The target is bacterial cyclic pyranopterin monophosphate synthase.

Target sequence: MSRIKLSHFNKQGQARMVDISQKLRTRRIAIAVGTVFMSQSTLRLIEGNQLEKGNLWEVARLAGIMAAKKTPELIPMCHPILLGNIDVDFSVLTPANKERAEVQIKASVTAAGQTGVEMEAMTAVSIAALTLYDMCKAVDKGISVGEISLTFKSGGKSGTYKRGVLP

Starting minibinder sequence: QLTRSQRRLIRLVEDALYDLAREDGYDESELTRPRRRRVGDAIIVALRDRDGDVVHAFVIRFSPSGASITYLGPRRR

Backbone model:
């Protein structure tokens, strides 16, 4: 039937984990992005502290990787899945105004499994962003986290999704 | 040798290896201590089970401008 079924609800509308015991294992990939806004001086502090106090980018990267692995503990109804590669990358975007820096966080997660890894990618971006906030909040209380979204997924029964591309 | 900042990053990675193994269902008695191995400009930090199989590993590369960390997924024997 063509109706889209909400996978986390039973016939009585109660929330339940999806039963995936009979699904085939397939190669899965998901990519999520998010943004963090900060002052230019805060960005310089992050870029300037790599050798003395630890690399703030790498601490946030590690936090995002760990969060992807811990997603079933954080997001109710997510199945544990054996993850392959987890990459978390940071890009400094050129802002339209000179007062604020924009940092993009991109997470790419792969797995071979019975369910997708969209939540792992989204969680990785989210926690990396919060980690940047936490490490810099003493010097920049104005840090904000912007949009966090899935930009790409492939594998599984539902096929490929790519944000901003119509079928 | 390694700076204070570099040693701190390595210890954070070692703690992360134990956390990852716990998430996979390993008991501490099934694991050995993390091992560090230098390969060129990189340090491989790996956690192994009692049979010697790699459970999780990271590669840490240091350069004059900073560090990078690459997570290696679970490996087959």
């Amino acid at each position: 039937m063509s109706r889209i079924k909400l996978s986390h609800f039973n016939k009585q509308g109660q929330a339940r984990m999806v039963d995936i015991s009979q699904k085939l294992r397939t190669r899965r990939i998901a990519i999520a992005v998010g943004t963090v806004f900060m002052s230019q001086s805060t960005l310089r502090l992050i870029e300037g502290n790599q050798l003395e106090k630890g690399n703030l980018w790498e601490v946030a990267r590690l936090a995002g990787i760990m969060a992807a692995k811990k997603t079933p503990e954080l997001i109710p109804m997510c199945h544990p899945i054996l993850l392959g590669n987890i990459d978390v990358d940071f890009s400094v975007l050129t802002p339209a105004n000179k007062e604020r820096a924009e940092v993009q966080i991109k997470a790419s997660v792969t797995a071979a499994g019975q369910t997708g890894v969209e939540m792992e990618a989204m969680t990785a971006v989210s926690i990396a962003a919060l980690t940047l906030y936490d490490m810099c909040k003493a010097v920049d209380k104005g840090i904000s986290v912007g949009e966090i979204s899935l930009t790409f997924k492939s594998g599984g029964k539902s096929g490929t999704y790519k944000r901003g591309v119509l079928p | 040798q390694l700076t204070r900042s570099q040693r701190r990053l390595i210890r954070l990675v070692e703690d992360a290896l134990y956390d990852l193994a716990r998430e996979d269902g390993y008991d501490e008695s099934e694991l050995t201590r993390p091992r560090r191995r230098r390969v060129g400009d990189a340090i491989i930090v790996a956690l192994r089970d009692r049979d010697g199989d790699v459970v999780h590993a990271f590669v840490i590369r240091f350069s004059p401008s900073g560090a990078s960390i690459t997570y290696l997924g679970p490996r087959r024997r």

Nothing here is measured: all structures and outcomes are computed predictions.

Q: The starting design has no reliable pose, so Asp24 in its first helix and Ser68 and Ile69 in its fourth strand have no assignable contacts. Would ordering Asp24Ala+Ser68Thr+Ile69Pro give me a better binder?

A: No, it is predicted to be worse. The mutant also lacks a reliable pose, so contacts cannot explain this. Proline often disrupts strands, but the edits are not separated.

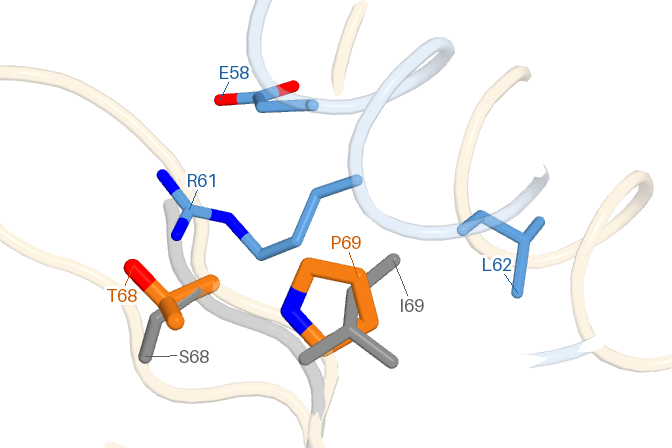
Ile69Pro and Ser68Thr near target Glu58, Arg61 and Leu62, with the old binder laid onto the new pose (old side chains gray, new ones orange, target residues blue). Dashes in these pictures mark polar contacts in a single prediction; the text follows the consensus of the predictions, so the two can differ.

Q: Binder Leu12, in the first helix, likewise has no assignable partner. Does Leu12Lys help or harm binding?

A: It helps in the prediction and is kept. A credible pose appears, with Lys12 grazing target Leu62. So faint a contact explains little, though a flexible, unbranched chain may fit better than leucine.

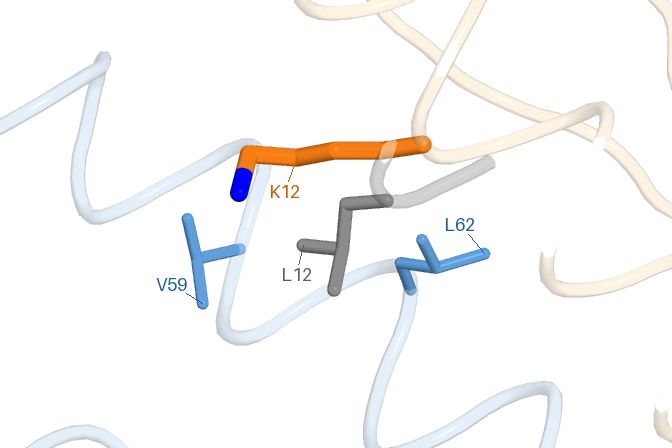
Leu12Lys beside target Val59 and Leu62.

Q: Binder Glu23, in the first helix, sits near the like-charged target Glu73. Loop residue Gly66 brushes target Asn55 and Glu58, and Ser68 brushes target Arg61. Is Glu23Arg+Gly66Glu+Ser68Tyr worse at binding than the best design so far?

A: Yes, it is predicted to be worse, and the pose becomes uncertain. Arginine should relieve the repulsion, but a larger residue at 66 or 68 might crowd the interface.

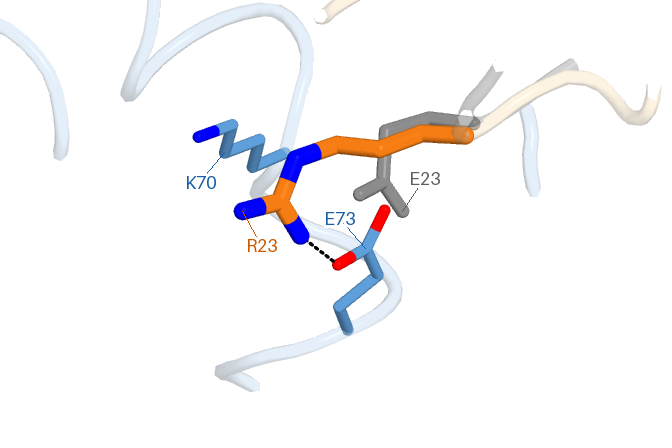
Glu23Arg beside target Lys70 and Glu73.

Q: Binder Arg75, in the terminal loop, lightly contacts target Asn85. Would Arg75Ser give me a better binder than I have now?

A: No, its predicted binding is equivalent, so Arg75 stays. The pose shifts and Ser75 hydrogen-bonds to target Ser7, including through the backbone. New hydrogen bonds need not bring a net gain.

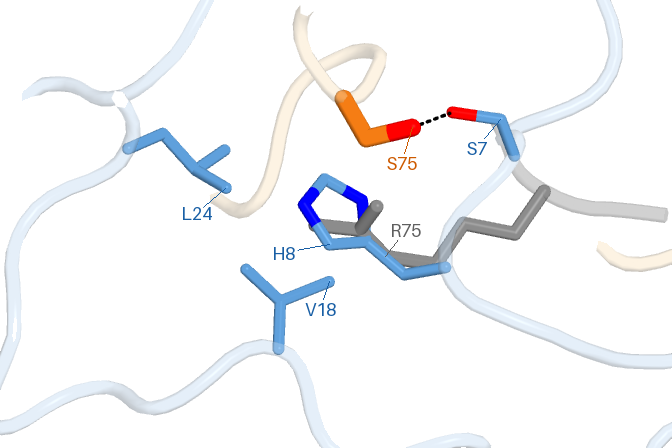
Arg75Ser near target Ser7, His8, Val18 and Leu24, with the old binder laid onto the new pose.

Q: In the binder, helix residue Leu9 rests on target Glu58, third-strand Phe58 on target Leu62 and Ile65, and loop residue Leu72 skims target Gly84 and Asn85. Does Leu9Val+Phe58Met+Leu72Val help or harm?

A: It helps predicted binding, and all three edits carry forward. Val9 only grazes target Glu58, Met58 lies against target Leu62, and Val72 keeps the same light contacts. The binder shifts: its Tyr26 packs against target Arg3, its Glu30 forms a salt bridge with that arginine, and its Thr70 meets target Asn85. Together, the smaller side chains may let it settle better.

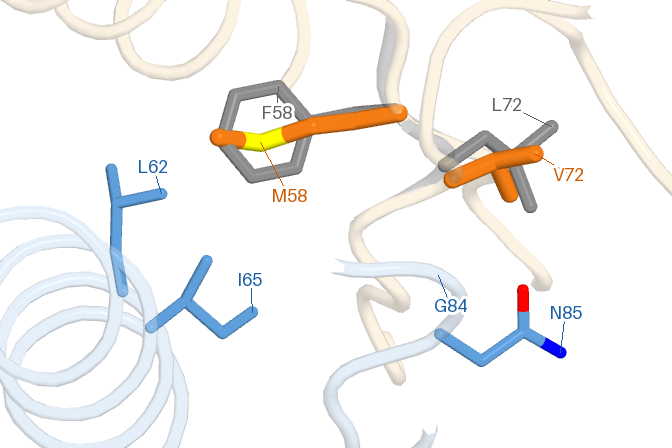
Phe58Met and Leu72Val near target Leu62, Ile65, Gly84 and Asn85, with the old binder laid onto the new pose.

Q: Binder Asp24 just reaches target Met1, Ser2 and Arg3. Is Asp24Gly worse at binding than the best design so far?

A: Yes, its computed binding is worse. Gly24 has no consistent partner, the pose moves, and binder Tyr26 and Glu30 lose their hold on target Arg3. Glycine may loosen the helix that positions them.

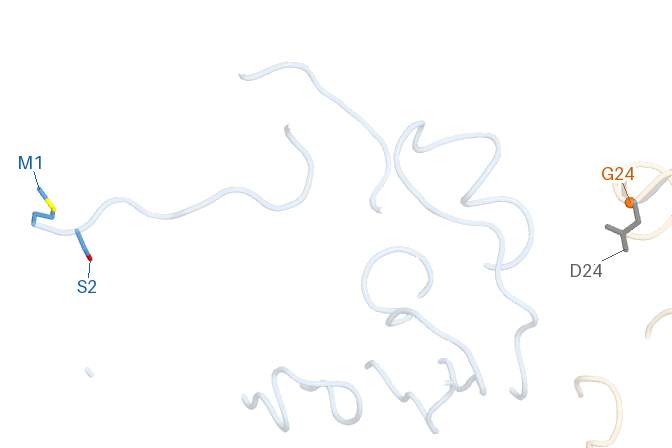
Asp24Gly beside target Met1 and Ser2.

Q: Binder Asp24 grazes the target's first three residues, loop residue Tyr26 leans on target Arg3, and Met58 on target Leu62. Would ordering Asp24Glu+Tyr26Gly+Met58Asp give me a better binder?

A: No, it is predicted to be far worse, with no dependable pose. Placing a charge against hydrophobic target Leu62 is a plausible cause, as is removing the tyrosine ring.

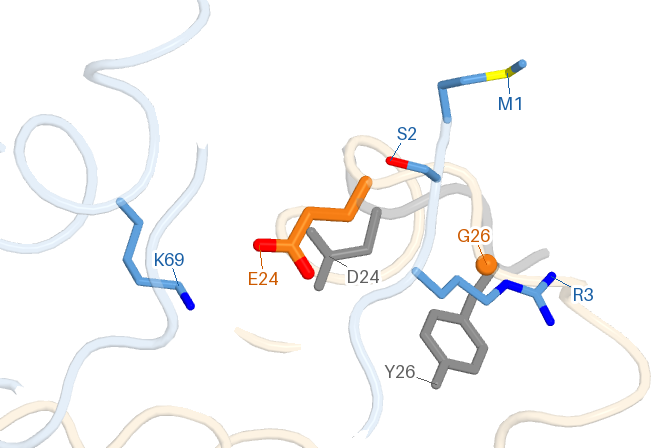
Asp24Glu and Tyr26Gly near target Met1, Ser2, Arg3 and Lys69, with the mutant laid onto the earlier design's pose.

Q: Binder Lys12 brushes target Leu62, and Glu23 lies against target Lys70, near target Glu73. Fourth-strand Ala67 packs against target Glu58 and makes backbone hydrogen bonds to it and target Arg61. Does Lys12Ala+Glu23Asp+Ala67Leu help or harm?

A: It harms modelled binding. Ala12 still brushes target Leu62, and Asp23 forms a salt bridge with target Lys70 while staying near the like charge. Leu67 keeps the packing but loses the bond to target Glu58. The shifted binder also gives up contacts with target Arg3 and Asn55, and these losses probably outweigh the new bridge.

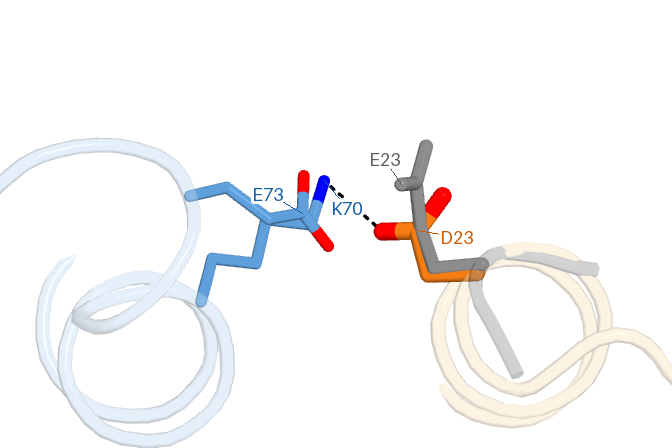
Glu23Asp beside target Lys70 and Glu73.

Q: Binder Lys12 makes only glancing contact with target Leu62. Is Lys12Met worse at binding than the best design so far?

A: No, it is predicted to be far better and is kept. Met12 nestles against target Glu58, Val59 and Leu62. As the pose adjusts, binder Ser5 replaces binder Ser65 in bonding to target Asn55, and binder Arg8 packs against target Lys53 and bonds to its backbone. Methionine offers lysine's flexible reach without the charge, which likely suits this largely hydrophobic patch. Leucine fared worse than lysine earlier, so shape seems to matter too.

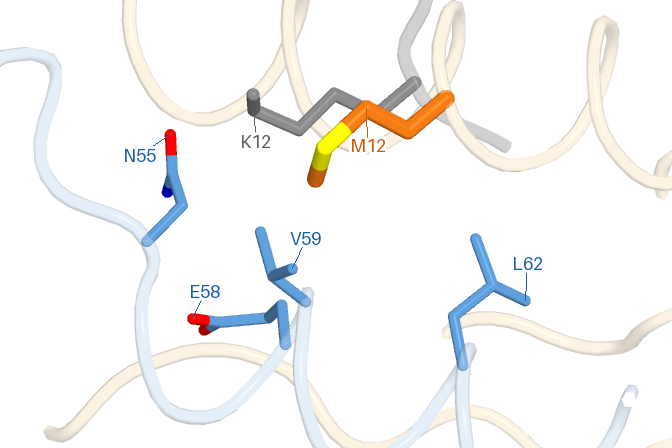
Lys12Met among target Asn55, Glu58, Val59 and Leu62.

Q: Binder Arg8, in the first helix, hydrogen-bonds to target Asn55 and the backbone of target Lys53 and Gly54, while Met12 covers its patch. Fourth-strand Tyr71 lies against target Ile65, Lys69 and Ile86, bonding to that lysine and pairing backbones with target Ile86. Would Arg8His+Met12Lys+Tyr71Phe give me a better binder?

A: No, a far worse one is predicted. His8 contacts only target Asn55, Lys12 only target Val59, and Phe71 loses the bond to target Lys69 while keeping the other contacts. The pose shifts and binder Ser5 loses its bond. Undoing Met12 probably costs much, given its effect alone, but the other edits may contribute.

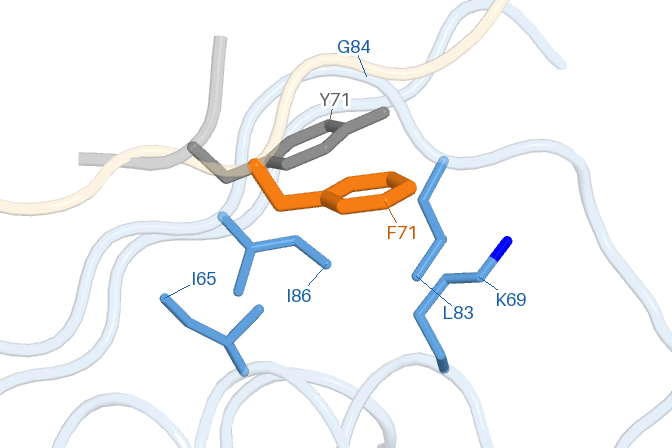
Tyr71Phe among target Ile65, Lys69, Leu83, Gly84 and Ile86.

Q: Binder Ser68 only skims target Arg61. Tell me plainly, does Ser68Thr help or harm?

A: Neither, really, in the prediction, so Ser68 stays. Thr68 rests more fully on target Arg61, but the extra methyl group apparently adds little.

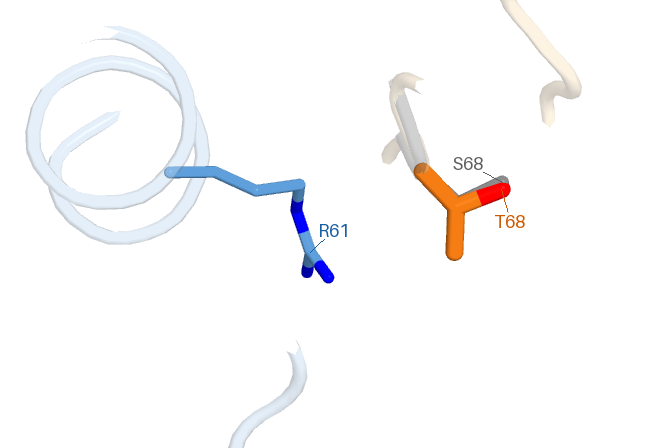
Ser68Thr beside target Arg61.

Q: Binder Arg8 bonds to target Lys53, Gly54 and Asn55. Binder Glu23 rests on target Lys70 near target Glu73, and third-strand His56 grazes target Lys69. Is Arg8Glu+Glu23Ser+His56Asp worse at binding than the best design so far?

A: No, its computed binding is better, and all three edits are kept. Glu8 bonds only to target Asn55, Ser23 lightly contacts target Lys70 and Glu73, and Asp56 forms a salt bridge with target Lys69. In the shifted pose, target Lys70 gains a salt bridge from binder Asp19 and packing from binder Leu20, although binder Gly73 loses its backbone bond to target Gly84. Pairing both lysines with acids while easing repulsion may explain the gain, but no edit is isolated.

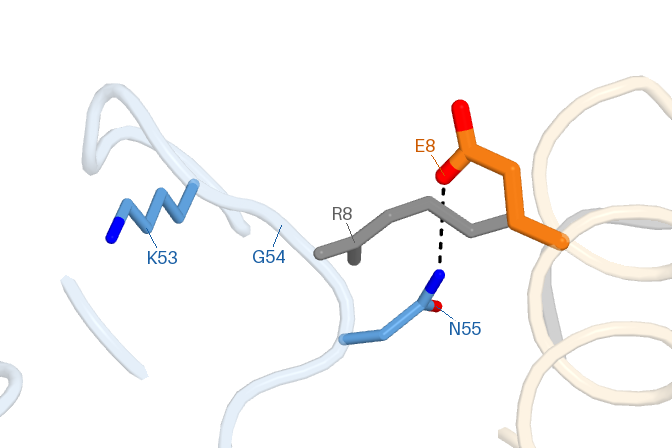
Arg8Glu beside target Lys53, Gly54 and Asn55.

Q: In the binder, helix residue Ser5 bonds to target Asn55. Fourth-strand Thr70 lies against target Asn85 and Asp87, bonding to the latter, and loop residue Arg76 has no consistent partner. Would ordering Ser5Asp+Thr70Ser+Arg76Ala give me a better binder?

A: No, an equivalent one is expected, and the edits are dropped. Asp5 keeps a backbone bond to target Asn55 and bonds to target Asn49. Ser70 keeps its bond but loses its packing, Ala76 stays unengaged, and binder Tyr71 gains contact with target Gly84. Gains and losses may cancel.

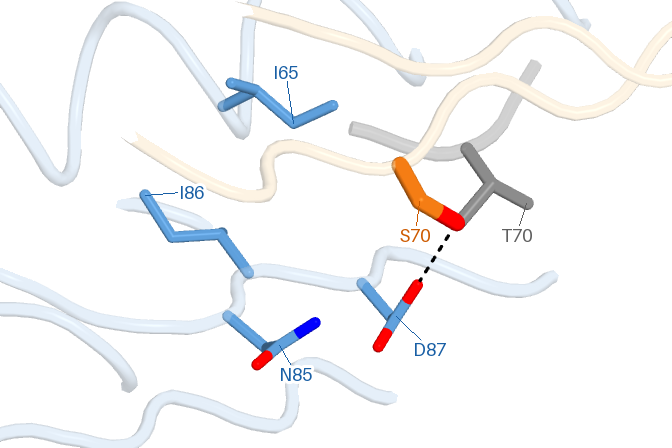
Thr70Ser near target Ile65, Asn85, Ile86 and Asp87.

Q: Binder Met12 now sits against target Val59. Does Met12Gly help or harm?

A: It harms predicted binding. Gly12 scarcely reaches target Leu62, and binder Val9 loses its packing against target Asn55. Removing the side chain probably leaves a gap and may weaken the helix.

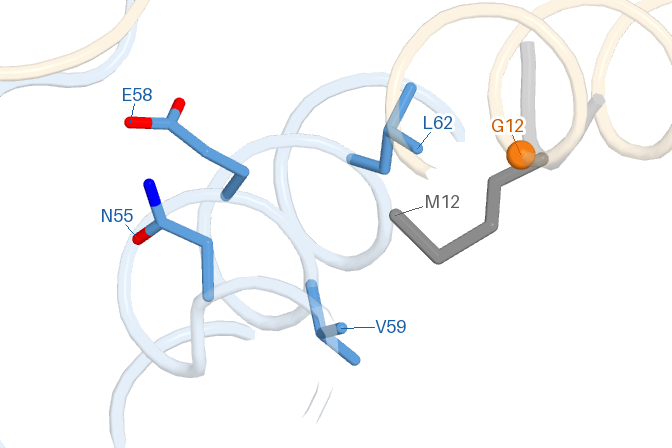
Met12Gly among target Asn55, Glu58, Val59 and Leu62.

Q: Binder Thr70 contacts target Asn85 and Asp87. Is Thr70Ser alone worse at binding than the best design so far?

A: No, it is modelled as equivalent, and Thr70 stays. Ser70 retains the hydrogen bond to target Asp87 without the packing. Binder Tyr71 gains contact with target Gly84, while binder Met58 loses target Ile65. The threonine's methyl group appears dispensable.

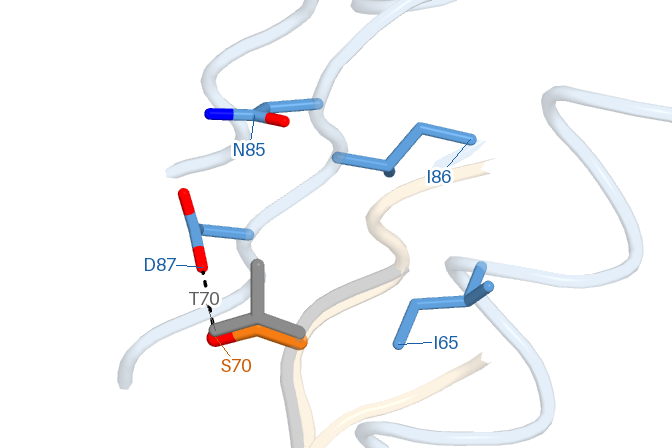
Thr70Ser beside target Ile65, Asn85, Ile86 and Asp87.

The best design overall is Arg8Glu+Leu9Val+Leu12Met+Glu23Ser+His56Asp+Phe58Met+Leu72Val. It has a confidently modelled interface and is predicted to bind far better than the start.

Final sequence: QLTRSQREVIRMVEDALYDLARSDGYDESELTRPRRRRVGDAIIVALRDRDGDVVDAMVIRFSPSGASITYVGPRRR

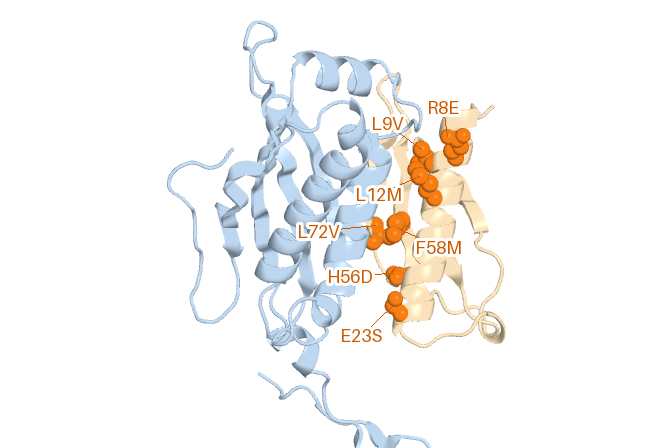
The whole final complex, with the target pale blue, the binder pale orange and side chains that differ from the start as orange spheres.

The predictions favor a binder that covers the target's helical patch of Val59, Leu62, Ile65 and Met66 with nonpolar side chains, here binder Met12, Ala16, Leu20, Met58 and Ile69. The evidence is clearest at position 12, where long, flexible, uncharged methionine outperforms both lysine and glycine.

Around this core, they favor acids at binder positions 19 and 56 facing target Lys70 and Lys69, and a small neutral residue at 23 near target Glu73, although these features arrive together. Polar binder residues at 5 and 8 bond to target Asn55, with Val9 packed alongside. On the binder's fourth strand, Ala67 makes backbone bonds to target Glu58 and Arg61, serine or threonine at 70 bonds to target Asp87, and Tyr71 pairs backbones with target Ile86 while bonding to target Lys69. Just beyond, binder Pro74 rests on target Leu82.

The predictions disfavor glycine at binder helix positions 12 and 24. Aspartate at 58, leucine at 67 and proline at 69 are also suspect, though each appears only alongside other edits. Extra contacts at binder positions 68 and 75 bring no predicted gain.